A binder at this site on a histidine triad nucleotide-binding protein from Chloroflexota has to satisfy several kinds of chemistry at once. An exposed strand offers backbone hydrogen bonds, nonpolar side chains lie close to polar histidines, and acidic groups dot the nearby surface. All structures and binding outcomes here are computed, not measured.

The target sequence is: MNTTKVSCIFCQILFEQSADMFLFKNDYCFAIRDINPVAKVHFLVIPNKHLTYLEEWDESSLNIIGKMVDVARKLADSEGIIDTGYRLSINQREDAGQMVDHLHLHVYGGEKLRRM

The starting binder is: GIPEYEFNYFILNKKLYLIIRQIDGGKPKSPPYVVRVDDNNLTEKEIFEIAKEVIREDLGFKKSFKLRKFKKSFFQ

A model of the two together, with the target as the first chain:
Amino acid sequence: MNTTKVSCIFCQILFEQSADMFLFKNDYCFAIRDINPVAKVHFLVIPNKHLTYLEEWDESSLNIIGKMVDVARKLADSEGIIDTGYRLSINQREDAGQMVDHLHLHVYGGEKLRRM
Amino acid sequence: GIPEYEFNYFILNKKLYLIIRQIDGGKPKSPPYVVRVDDNNLTEKEIFEIAKEVIREDLGFKKSFKLRKFKKSFFQ
């Protein structure tokens, strides 16, 4: 059986540039739907740059995180969840359950979410 | 004890991606190992067999092990 090692699934998705997958894509980030959503609307905003943790971002590029939050807000609007509400989260390291070693911002809503 | 692995898979852009990781006591013991499988027209039984082959060949474990399907989301 022919298999190929994938070092990062998000980098692989970006490299393949399959237009049908992207909710959004520009020079610094892209967005895709989560394949196992926890709410009616659940998507990811992912920086193009492969950095795993917030601490890896230097001051010259840290503003990209803020721009990604703005993308999340605009996509939440287009998904119809801005007025009813949505949640943003970044899972970092083991205690947060991070499973993909590429920073990604979860955006989800469209129904009542479990209280924090 | 016998090593235990869990796996899951998904199809993106007509390609099958298989995720495997070792677990201990229900908790992750290793980072995920991800492969792309060029055939996306496989039954779940066939995918399960591929996961076993990957553990033996790519991860180098040729003895007995347990393998089960992941219950929760991949993109955590």

At the outset, the binder's third strand pairs with the target's N-terminal segment, its first two strands cover target Ile9 and Ile13, and its tail reaches target His104 and His106. Every substitution is in the binder, and each step is built on and compared with the best design so far.

The first step changes the loop residues Pro31 to Lys and Asp38 to His, and the design ranks better. Lys31 forms a salt bridge with target Asp101, where proline had no lasting partner. His38 keeps the backbone hydrogen bond to target Asn2, lies along Asn2, Thr3 and Thr4, and hydrogen-bonds to Thr4. These gains apparently outweigh the lost salt bridge between binder Arg36 and target Glu16. Either substitution could be responsible, and both are carried forward.

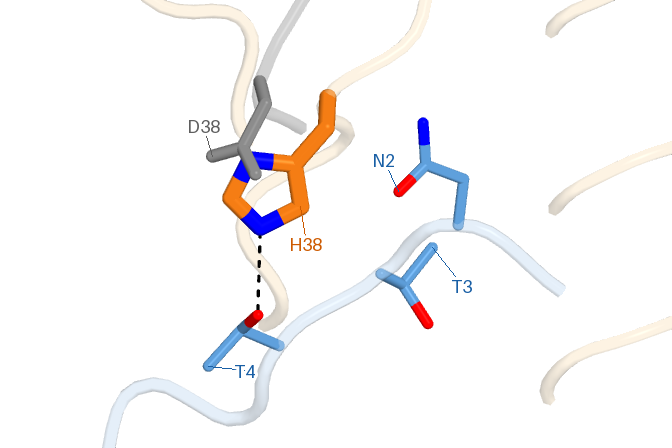
Asp38 to His, with the old side chain gray, the new one orange, and target Asn2, Thr3 and Thr4 blue. In every panel, a dashed line is a polar contact in that particular model; the text goes by what most predictions agree on, which may be fewer bonds.

Next come Arg36 to Gln in the third strand and Phe74 to Ser in the tail, and this pair comes out behind in the prediction. Gln36 preserves the backbone pairing with target Thr4. Ser74 gives up the nonpolar contact with target Ile35 and the backbone bond to Asn36, and the tail loses its bonds to target His104. A small polar side chain may seat the tail less securely.

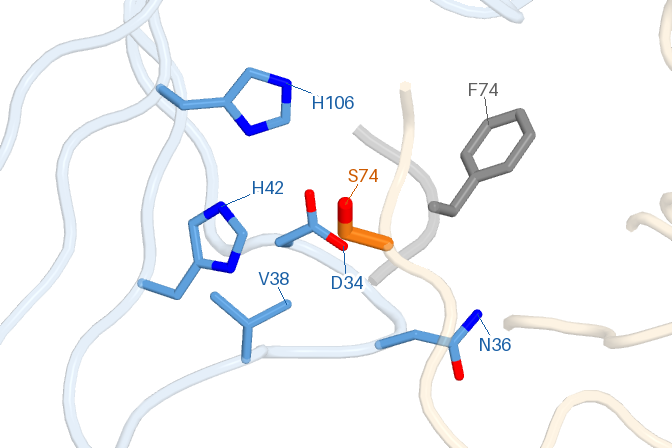
Phe74 to Ser near target Asp34, Asn36 and Val38, with the old binder laid onto the new pose.

Changing the loop residue Asp39 to Ala leaves the ranking about level. Aspartate only grazes target Asn2 and alanine has no steady contact, so the carboxylate seems to contribute little. The substitution is not kept.

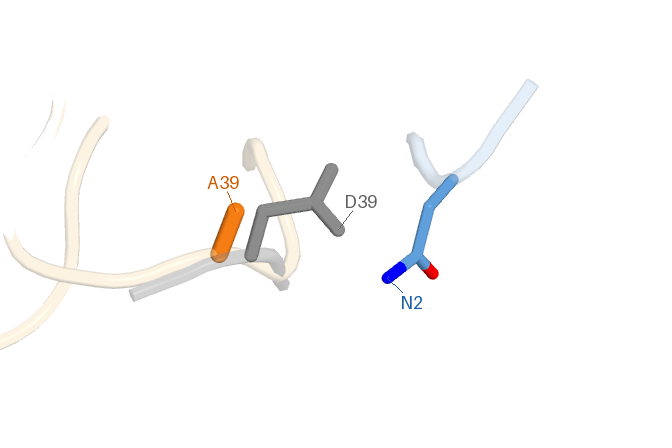
Asp39 to Ala beside target Asn2.

With Arg21 to Tyr in the second strand, the design is expected to be a weaker binder. Both side chains rest against target Met99. In the tail, however, binder Phe70 leaves that methionine as Gln76 meets it, and binder Phe74 loses its backbone bond to target Asn36. The rigid ring may disturb its neighbors more than flexible arginine does.

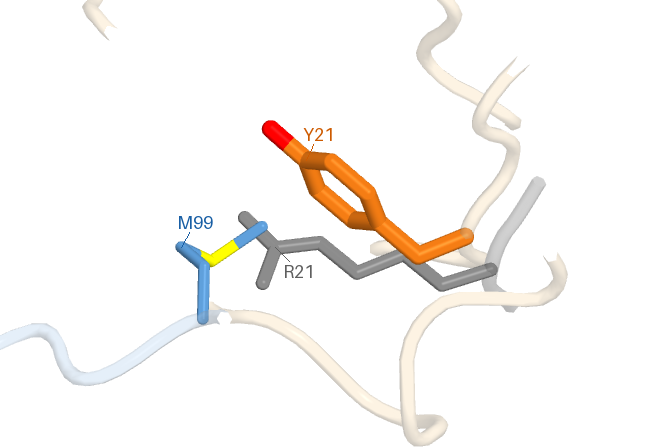
Arg21 to Tyr beside target Met99.

Combining Val35 to Ser in the third strand with Phe75 to Ile in the tail ranks worse. Ser35 only skims target Thr3 and Thr4, which valine fits against. Phe75 nestles among target Ile9, Phe10, Asp34, Ile35 and Leu44 while its backbone bonds to His104 and His106, and Ile75 keeps none of this. Nonpolar character alone may not replace a flat ring, although the strand substitution could share the blame.

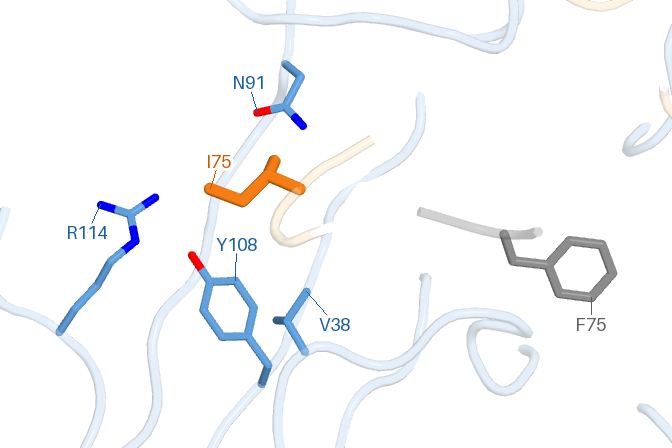
Phe75 to Ile near target Val38 and Asn91, with the old binder laid onto the new pose.

Lys31 to Ser in a loop, with Val34 to Ser in the third strand, makes the design far less likely to bind, by the model. The salt bridge to target Asp101 becomes a hydrogen bond. Ser34 retains the backbone pairing with target Val6 but loses the side-chain contact, and binder Val35 slips off target Thr4. Lost charge pairing and lost nonpolar cover are both plausible causes.

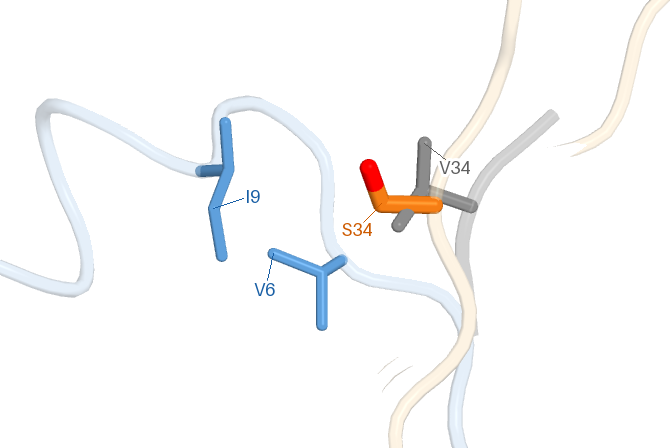
Val34 to Ser beside target Val6 and Ile9.

His38 to Phe, just past the third strand, and Ser73 to Ala in the tail together rank worse. Phe38 covers the same target residues as histidine but has no ring nitrogen to hydrogen-bond with Thr4. Position 73 stays marginal to the interface. The missing bond is a reasonable suspect, though contacts also shift elsewhere, with binder Leu12 leaving target Ile9.

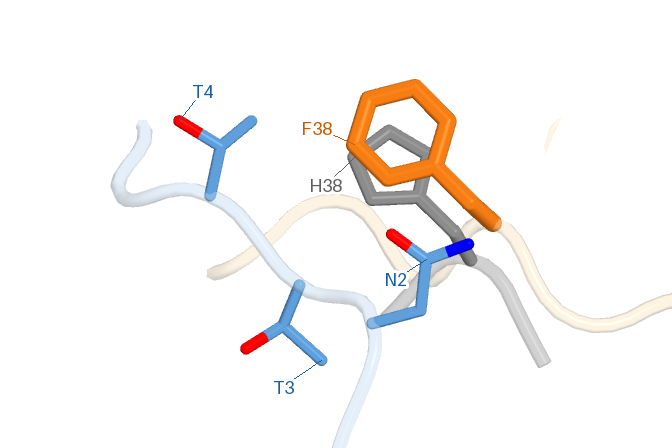
His38 to Phe along target Asn2, Thr3 and Thr4.

The tail substitution Phe75 to Asp, made alone, comes out behind in the prediction. Aspartate hydrogen-bonds to target Asn91, His104, His106 and the Met99 backbone, but abandons the nonpolar cluster around Phe10, Ile35 and Leu44. Binder Phe74 and Gln76 also lose backbone bonds. A carboxylate must shed water to make such contacts, which may be why they fail to repay the loss of the ring.

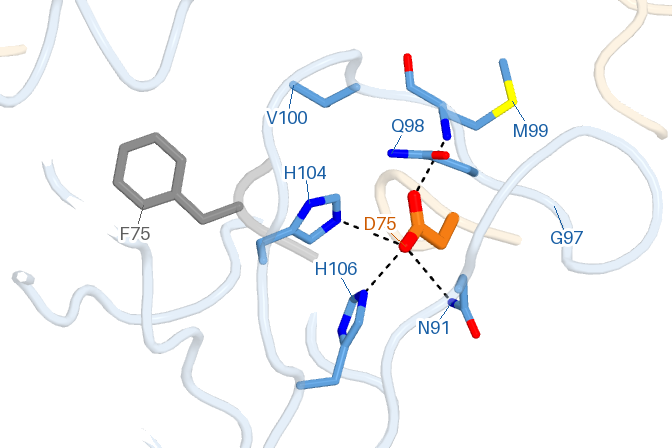
Phe75 to Asp among target Asn91, Met99, His104 and His106, with the old binder laid onto the new pose.

Ser73 to Leu, also in the tail, ranks about the same. Leucine settles against target Asn36, which serine merely brushes. Extra contact with this polar residue seems to be worth little, and serine stays.

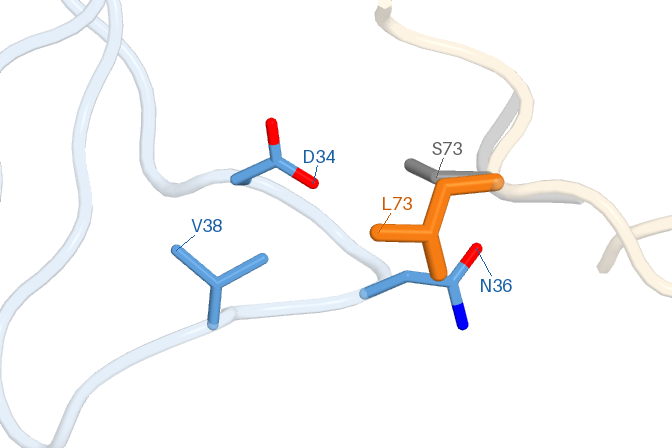
Ser73 to Leu near target Asp34, Asn36 and Val38.

Asn13 to Tyr, in the loop between the first two strands, and Arg36 to Tyr in the third give a design expected to be a far weaker binder. Tyr13 spreads over target Ser18, Asp20 and Met21 but lacks asparagine's hydrogen bond to Ser18. Tyr36 keeps its backbone pairing, while binder His38 and Glu57 lose their close fit with target Thr4 and Met1, respectively. The bulky rings may be hard to accommodate.

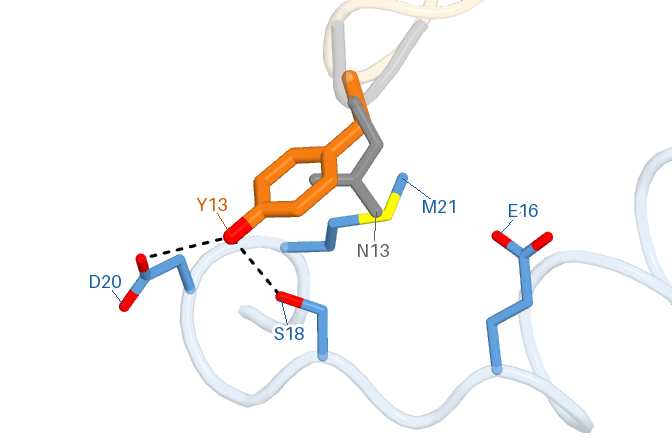
Asn13 to Tyr near target Glu16, Ser18, Asp20 and Met21.

The next step, Phe74 to Val in the tail, ranks better and is carried forward. Valine keeps the contact with target Ile35 and the backbone bond to Asn36. Binder Gln76 now reaches target Gly97 and the Ala96 backbone, and binder Ile19 meets target Met99. Set beside the earlier serine, this suggests that a smaller side chain helps provided it remains nonpolar.

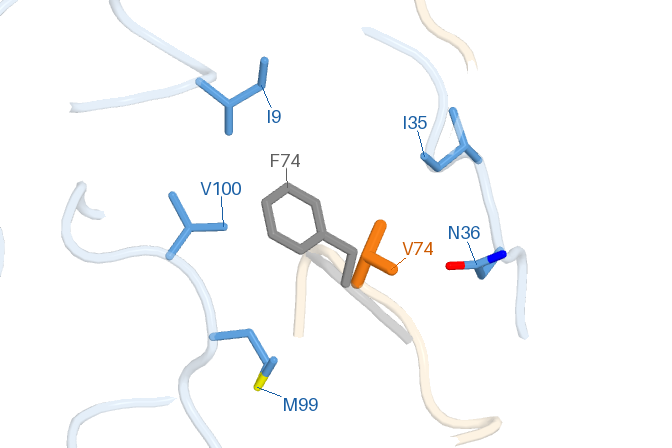
Phe74 to Val near target Ile35, Asn36 and Met99.

Leu12 to Lys in the first strand, with Glu57 to Arg in the helix, comes out far behind in the prediction. Leucine covers target Ile9, Ile13 and Met21, whereas lysine leaves the isoleucines and lies by Asp20 and Met21. Arg57 stays against target Met1 and adds a hydrogen bond to Thr3. Placing a charge on the nonpolar patch is the likelier cause, though it is not tested alone.

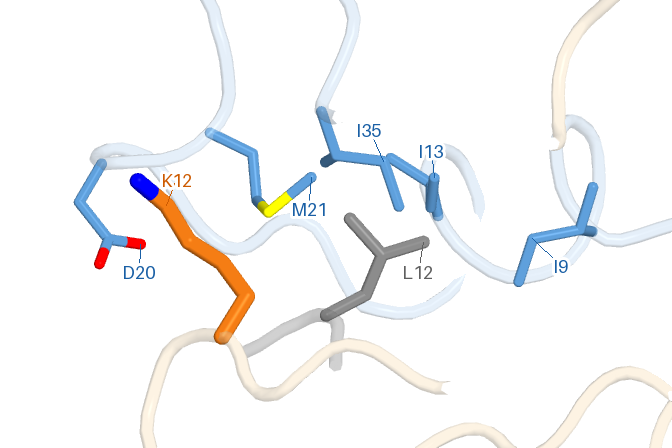
Leu12 to Lys among target Ile9, Ile13, Asp20 and Met21.

With Val35 to Ser and Val37 to Ser, both in the third strand, the design ranks far worse. The model cannot place this binder reliably, so there are no new contacts to interpret. Beforehand, Val35 fits against target Thr3 and Thr4, while Val37 hardly reaches the target. Valine favors strand structure, so the serines may undermine the strand itself.

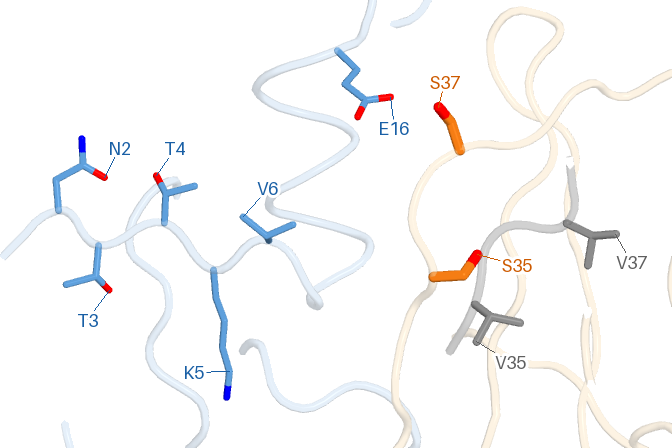
Val35 to Ser and Val37 to Ser, with target Asn2 through Val6 and Glu16.

Lys27 to Arg in a loop and Ser73 to Pro in the tail make the design more likely to bind, by the model, and both are kept. Lysine has no lasting partner, but Arg27 forms salt bridges with target Glu94 and Asp95, which suit its broad guanidinium group. Pro73 trades serine's hydrogen bond to target Asp34, present in the best design so far, for contact with Asn36, and may stiffen the tail. The two contributions cannot be separated.

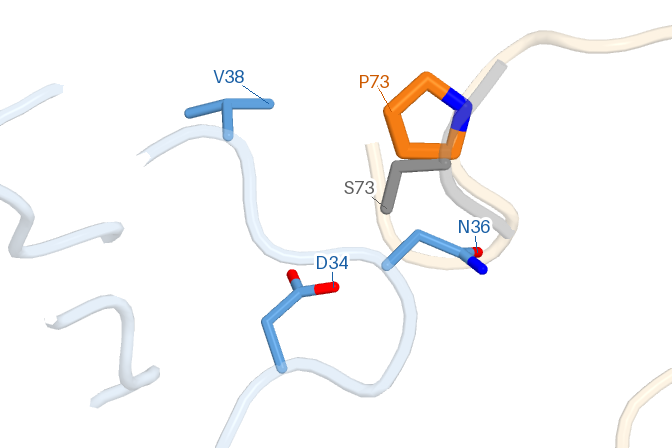
Ser73 to Pro near target Asp34, Asn36 and Val38.

Changing the strand residues Arg21 to Met and Arg36 to Leu ranks worse. The new methionine still touches target Met99 but cannot donate arginine's hydrogen bond to the target Gln98 backbone. Leu36 keeps its backbone pairing, yet binder Tyr33 and Val35 lose contact with target Lys5 and Thr4, respectively. Either disturbance could explain the result.

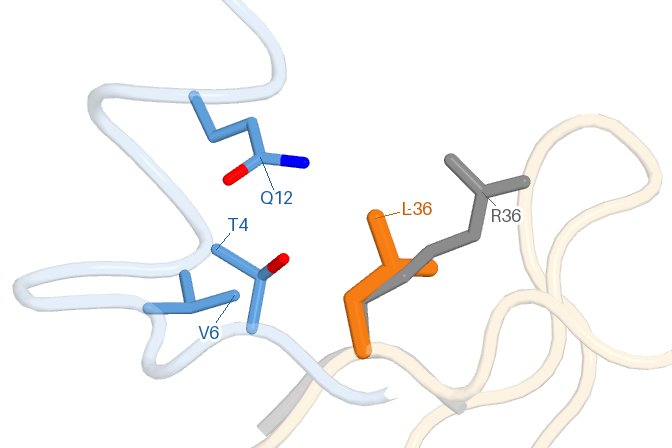
Arg36 to Leu near target Thr4, Val6 and Gln12.

Val34 to Ile in the third strand comes out about even in the prediction. Isoleucine preserves the backbone and side-chain contacts with target Val6 and extends to Ile9. The extra carbon seems tolerated without clear benefit, so valine stays.

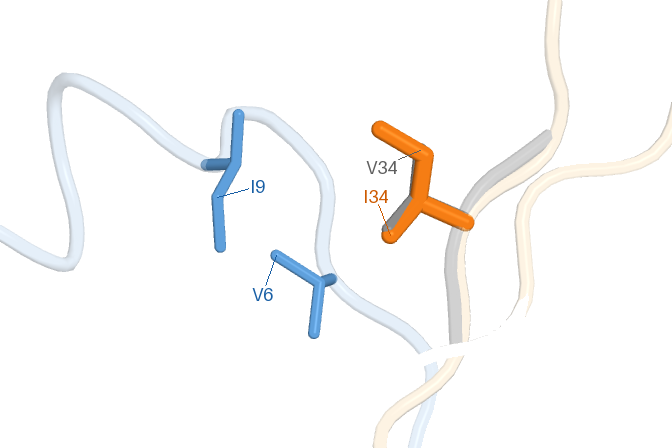
Val34 to Ile beside target Val6 and Ile9.

The best design overall carries Lys27 to Arg, Pro31 to Lys, Asp38 to His, Ser73 to Pro and Phe74 to Val. It ranks far better than the start, and its interface is predicted with confidence.

Its sequence is: GIPEYEFNYFILNKKLYLIIRQIDGGRPKSKPYVVRVHDNNLTEKEIFEIAKEVIREDLGFKKSFKLRKFKKPVFQ

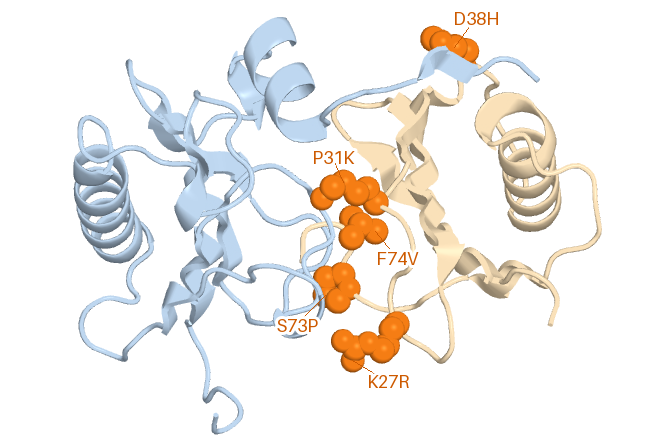
The final complex, with the target pale blue, the binder pale orange, and side chains that differ from the start as orange spheres.

For this target, the predictions favor a binder strand paired with the N-terminal segment, with valine or isoleucine at binder position 34, valines at 35 and 37, and a ring that can hydrogen-bond, such as histidine, at 38. They favor leucine at 12 over target Ile9 and Ile13, and a tail with a compact nonpolar residue at 74 and phenylalanine at 75. The better-ranked designs keep binder Asn13 and Arg21, and the best sets positive charges at 27 and 31 against target Glu94, Asp95 and Asp101. Binder positions 39 and 73 appear more forgiving.

The predictions disfavor serine in the pairing strand, charge in place of binder Leu12 or Phe75, and tyrosine at 13 or 21. Every replacement of binder Arg36 also ranks worse, but always alongside another substitution. The preferences at 21, 74 and 75 rest on single substitutions, while those drawn from pairs remain more tentative.